Designing a minibinder against a Streptomyces universal stress protein

The surface our binder covers, on a universal stress protein from Streptomyces, is made of a helix and the loops and short strands beside it. It mixes aliphatic and aromatic side chains with histidine and a few charges.

The target sequence is: MSTVVATDTPVVLVRVADDPDGPGTGSGAEIVVGVDIHEACDRVLAFAFEEAARRSCPLRAVHGWKMPAAYTYVPFFDPDNERDIGRSVTHMVGDMLLPWQHKFPDVSVSHNVFMGSAGEHLVRASQGAGLVVVGRHVRRSPFGAHLGSVAHAVLHHAAAPVAVVAHA

The starting design, an 80-residue minibinder, is: MSELLRELMRAIERLARKRGLEVVDMRLIDKDGQELLAVTVRKGKHYAVFAIPYPPEDKDDALSDIDFEFILFAYKVANQ

Computed backbone of the complex, before any changes:
Amino acid sequence: MSTVVATDTPVVLVRVADDPDGPGTGSGAEIVVGVDIHEACDRVLAFAFEEAARRSCPLRAVHGWKMPAAYTYVPFFDPDNERDIGRSVTHMVGDMLLPWQHKFPDVSVSHNVFMGSAGEHLVRASQGAGLVVVGRHVRRSPFGAHLGSVAHAVLHHAAAPVAVVAHA
Amino acid sequence: MSELLRELMRAIERLARKRGLEVVDMRLIDKDGQELLAVTVRKGKHYAVFAIPYPPEDKDDALSDIDFEFILFAYKVANQ
């Protein structure tokens, strides 16, 4: 089936739905957007919110995080630190979404934050989604644009259409 | 100092600045046979120390790890 070629445009739509009778093809199926607290996600979030508003469907933001590797050099791992970090990241993602919720008050928004692979979670969520939105880095190098590991996983495995939006 | 160390220190300063933090010290330390690059940052009157392995197995991953720590610290200070 067709593959959308990456271009100079900020948005690339890739893959059509593989199951025309599946839950991800109906009206009102949610949009799932991968967000990253390391990056300014304005273009990604703008696209996701505009599309959710256009479709009159819910939007779900997904973010995955991992414990820094330096923690392997601490004598003890503390599970309470993991829970506290997860709570902080959840609040940060919520804060990231808040201005967009104000701009698009009719879009029903939720978010999920977990420790682990964002790509795997997004692929799983794609089975019920009408669209999966992910960002990519635009690299200023002689080797051209580079897809991140999350975008790569979603493009190869998602069960829903995928929009890849260039960050700034 | 090595070229790798200079490169890491410059990248770490850029990340800290992006998060509104001042780097006040960076030094190599040894913890249990593992060399670490220890980084002290400040925001207002709050200080924190973070570390990455040196040399890192994956430079970009190590920078992402310390950037995550910077993000958490900056958020905590802003919402204290």

All the structures and binding outcomes here come from computation, and none from experiment. Replacements are always in the binder, and each mutant is made from, and compared with, the best design so far.

Would you keep the D67E mutant or drop it?

Result: Drop it; predicted binding suffers. D67, on the binder's second helix, lies against target H38 and hydrogen bonds to it. Glutamate keeps the charge, yet the mutant cannot be placed reliably on the target. The extra methylene probably carries the carboxylate past the spot where it fits.

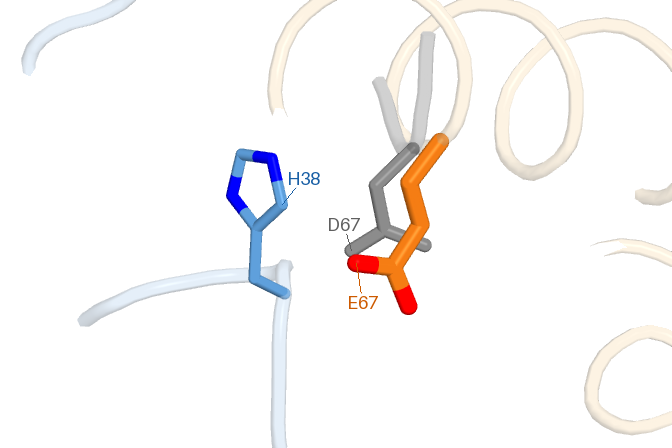
D67E beside target H38, with the old side chain in gray, the new one in orange and the target in blue. These views use one predicted model apiece and draw its polar contacts as dashes; the text follows the consensus of the predictions, so the two can differ.

Evaluate Y75V: better binder, worse binder, or equivalent?

Result: Worse binder, by prediction. Farther along that helix, binder Y75 rests on target H91 and M92 and hydrogen bonds to D95. With valine, no dependable complex emerges. It is short, lacks a hydroxyl and suits helices poorly, and any of these could contribute.

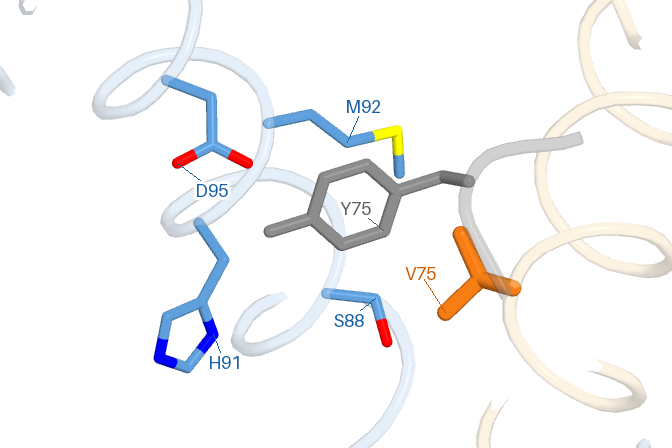
Y75V with target S88, H91, M92 and D95.

How would you describe the impact of K31Q+F68G+E69K on binding?

Result: Negative, most likely, and the modelled placement becomes uncertain. Binder F68 fills a hydrophobic pocket of target I37, W65, P68, I85 and V89. Binder E69 leans on target P68, while K31, on the binder's first strand, only grazes target Y73 and P75. Glycine would empty the pocket, but we cannot separate that from the charge changes.

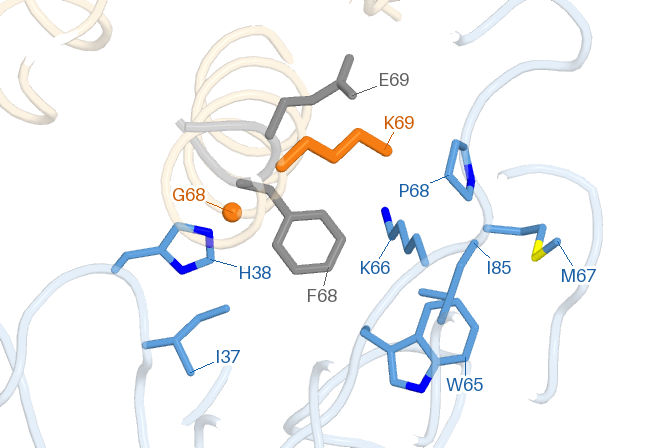
F68G and E69K near target I37, W65, P68 and I85.

Would you keep L36I+D65N+L72P or drop it?

Result: Drop it; binding is expected to suffer, and no clear bound arrangement is found. Binder L36, on the second strand, touches target Y73. On the second helix, binder L72 touches target I85, and binder D65 forms a salt bridge with target K66. Asparagine removes that charge, though proline, which disrupts helical hydrogen bonding, is the stronger suspect.

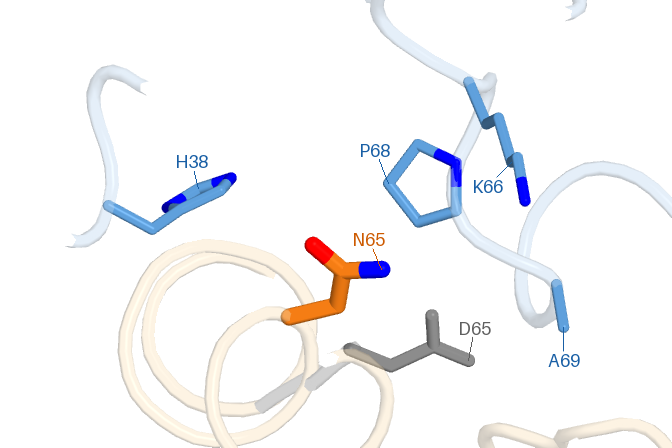
D65N with target H38, K66, P68 and A69.

Evaluate K18R+K31Y+E69D: better, worse, or equivalent?

Result: Equivalent, as computed. Binder Y31 spreads over target Y73, V74, P75 and F76, a stretch the lysine hardly reaches. Binder D69 trades contact with target P68 for a hydrogen bond to Y71. On the first helix, binder R18 loses the lysine's hydrogen bond to the target H38 backbone. Gains and losses may cancel, and we stay with the starting design.

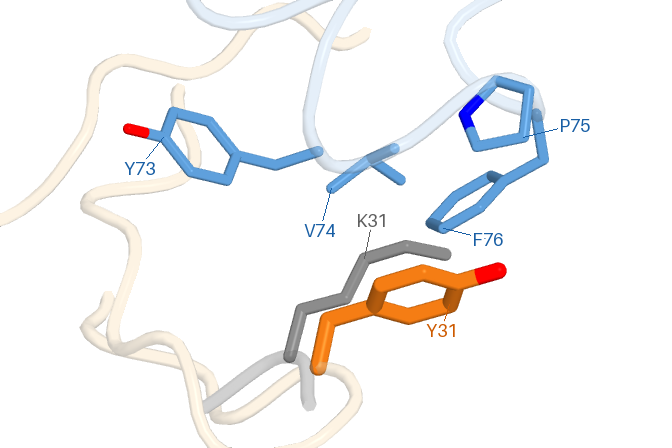
K31Y with target Y73, V74, P75 and F76.

What impact would you expect K18R+D67E+I71V to have on binding?

Result: Negative, most likely; the prediction gives no trustworthy complex. Binder I71 nestles against target I37, H38 and M92, and valine would fill less of that space. All three positions contact target H38, but D67E is already unfavorable alone and could be explanation enough.

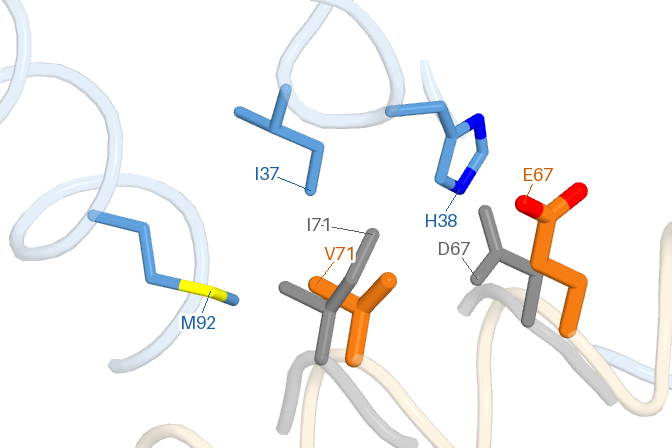
I71V and D67E with target I37, H38 and M92.

Would you keep L36N+D65Y+Y75D or drop it?

Result: Drop it; modelled binding suffers and the binder's position is unresolved. Asparagine puts a polar group where leucine meets target Y73, tyrosine cannot keep the salt bridge to target K66, and aspartate replaces a ring with a negative charge near target D95. Each is a plausible cost, and none is isolated.

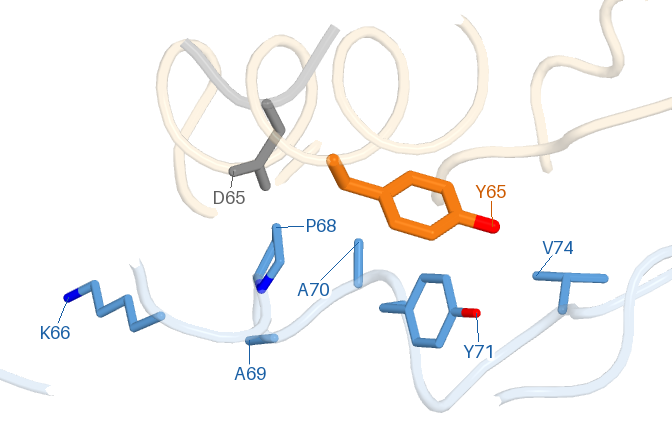
D65Y near target K66, P68, A69 and Y71.

Evaluate F68L: better binder, worse binder, or equivalent?

Result: Worse binder, in the model, with no convincing placement. Here the binder residue in the pocket around target I37, W65 and V89 changes alone. Leucine is hydrophobic too, so the pocket appears to need the size and flat shape of phenylalanine as well.

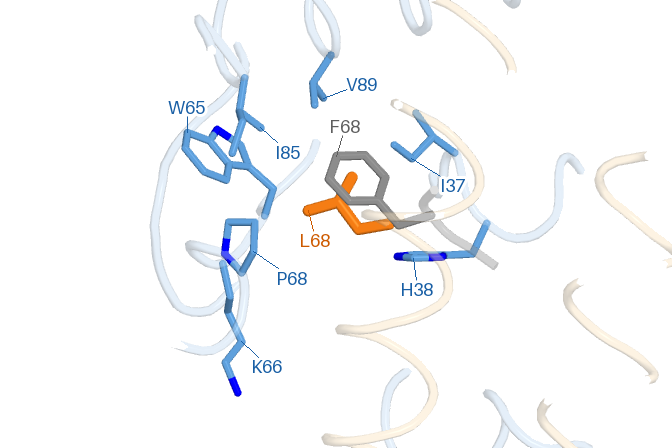
F68L among target I37, W65, P68, I85 and V89.

How would you describe the impact of K18L+F68I+L72Q?

Result: Negative, most likely, as the prediction settles on no bound arrangement. Isoleucine, like leucine, offers the pocket no ring. Binder L18 also lacks a side-chain donor for the target H38 backbone, and binder Q72 brings an amide to nonpolar target I85, so the blame may be shared.

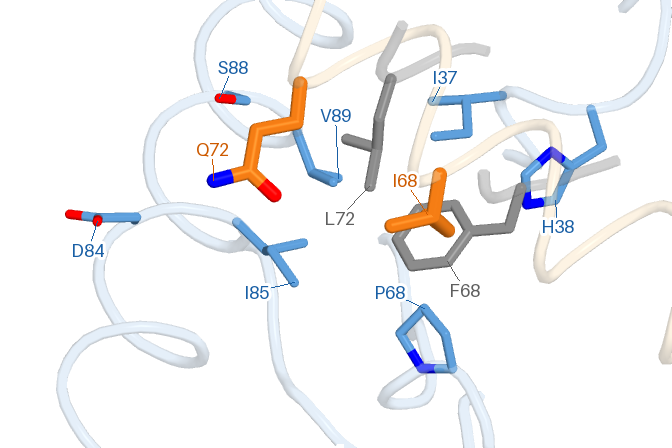
F68I and L72Q near target I37, P68, I85 and V89.

Would you keep K18A+D67I+F68H or drop it?

Result: Drop it; computed binding suffers, and the complex is poorly defined. The first two replacements remove side chains that hydrogen bond to target H38. Histidine keeps a ring at binder position 68, but a smaller, more polar one that probably suits the oily pocket less.

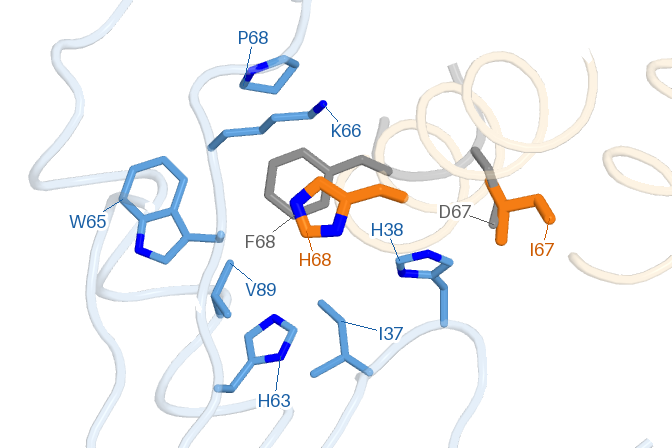
F68H and D67I near target I37, H38, W65 and V89.

Evaluate R19V+Q34L+F68A: better, worse, or equivalent?

Result: Worse, by prediction, again without a reliable placement. Binder R19 hydrogen bonds to the target H38 backbone, which a valine side chain cannot do, and binder Q34 lies against target Y73. Given F68L, shrinking the phenylalanine to alanine could account for the loss by itself.

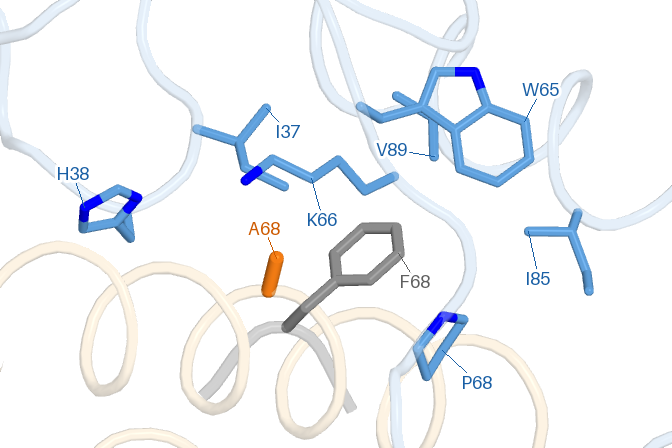
F68A among target I37, W65, P68, I85 and V89.

How would you describe the impact of D65A on binding?

Result: Negligible, most likely, according to the model. Binder D65 has a salt bridge to target K66, a hydrogen bond to the A69 backbone and contact with P68. Alanine keeps only the last, and the binder shifts. Those polar bonds may barely repay the cost of shedding water, or alanine's liking for helices may compensate. The starting design remains the best so far.

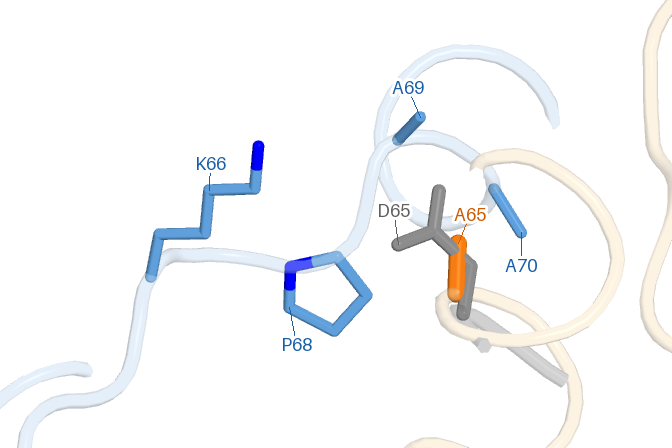
D65A with target K66, P68, A69 and A70.

Would you keep the S64Y mutant or drop it?

Result: Keep it; predicted binding improves greatly. S64, on the binder's second helix, only brushes target H38. Tyrosine reaches target D36, H38, F143, H146 and L147, and hydrogen bonds to D36. A large ring with a polar tip seems well matched to this partly aromatic, partly polar patch.

The binder shifts too. Its L15 now meets target F143, and its K31 and L36 meet target Y71, while its Q34 and L36 leave target Y73 and its D65 leaves target P68. This mutant becomes the best design so far.

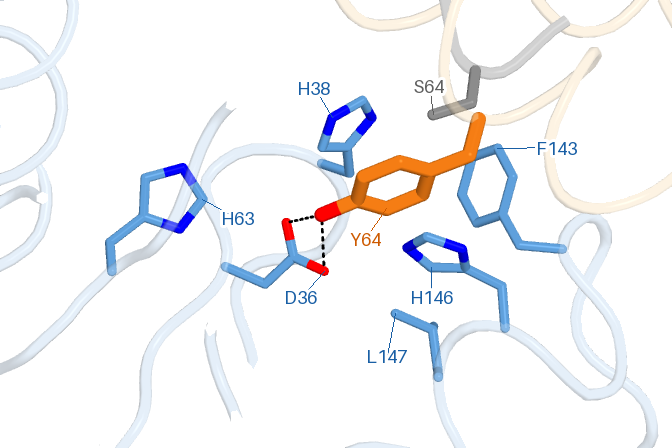
S64Y near target D36, H38, F143, H146 and L147.

Evaluate E7A+Y47V+E69L: better binder, worse binder, or equivalent?

Result: Better binder, as computed. At binder position 69, glutamate touches target P68 and hydrogen bonds to T72; leucine lies against both, perhaps sparing the cost of burying a charge. Binder position 7, on the first helix, makes no lasting contact before or after, and position 47, on the third strand, only skims the target.

Elsewhere, binder D65 and F68 regain contact with target P68, and D65 exchanges its salt bridge to target K66 for a hydrogen bond to the A69 backbone. No mutant separates the three replacements, so they share the credit, and all are carried forward with S64Y.

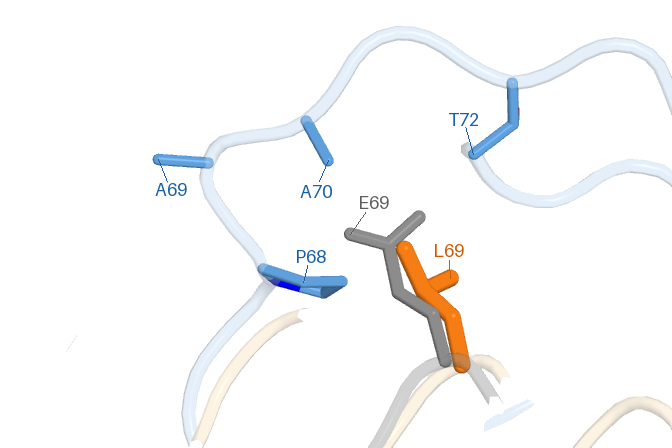
E69L with target P68, A69, A70 and T72.

How would you describe the impact of K31A+F50Y+D65N on binding?

Result: Negative, most likely, in the prediction. Binder A31 loses the lysine's contact with target Y71. Binder N65 scarcely reaches target P68 and A69, giving up the hydrogen bond to the latter's backbone. On the third strand, binder Y50 touches target T72 and V74 just as phenylalanine does, so the contacts reveal nothing about its added hydroxyl. The losses at 31 and 65 may explain the decline, and we keep none of these replacements.

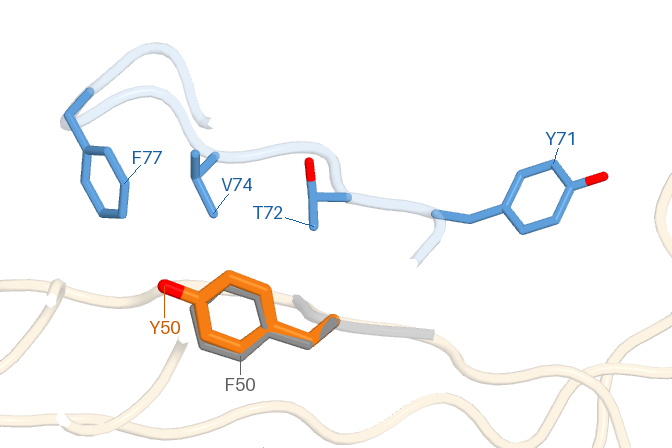
F50Y with target Y71, T72, V74 and F77.

The best design overall carries E7A+Y47V+S64Y+E69L. It is predicted to bind far better than the start, with a confidently modelled interface.

Its sequence is: MSELLRALMRAIERLARKRGLEVVDMRLIDKDGQELLAVTVRKGKHVAVFAIPYPPEDKDDALYDIDFLFILFAYKVANQ

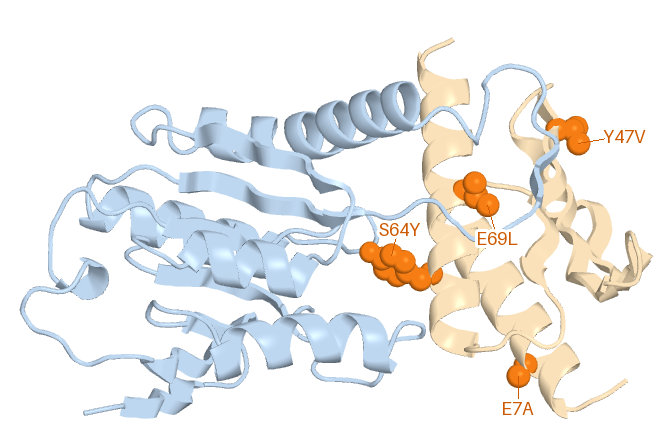
The whole final complex, with the target in pale blue, the binder in pale orange and the side chains that differ from the start as orange spheres.

So what does this target want from a binder? The predictions favor an interface carried by the binder's second helix: tyrosine at 64 for target D36, H38, F143 and H146, a short aspartate at 67 for target H38, phenylalanine at 68 for the hydrophobic pocket, and tyrosine at 75, which ends up against target S88 and M92. Single replacements support each of these choices.

With less direct evidence, they favor aliphatic side chains at binder positions 69, 71 and 72, hydrogen bond donors at 18 and 19 for the target H38 backbone, and enough length at 31 to reach target Y71. In the final model, binder V49 and A51 also pair backbone to backbone with target Y73 and Y71, and the binder's C-terminal end gathers around target F76.

The predictions argue against lengthening binder D67, taking the ring from binder F68 or Y75, and probably putting proline or glycine in that helix. The salt bridge to target K66 appears dispensable. What they favor most is preserving the aromatic anchors while extending a small neighboring side chain onto target surface it has not yet reached.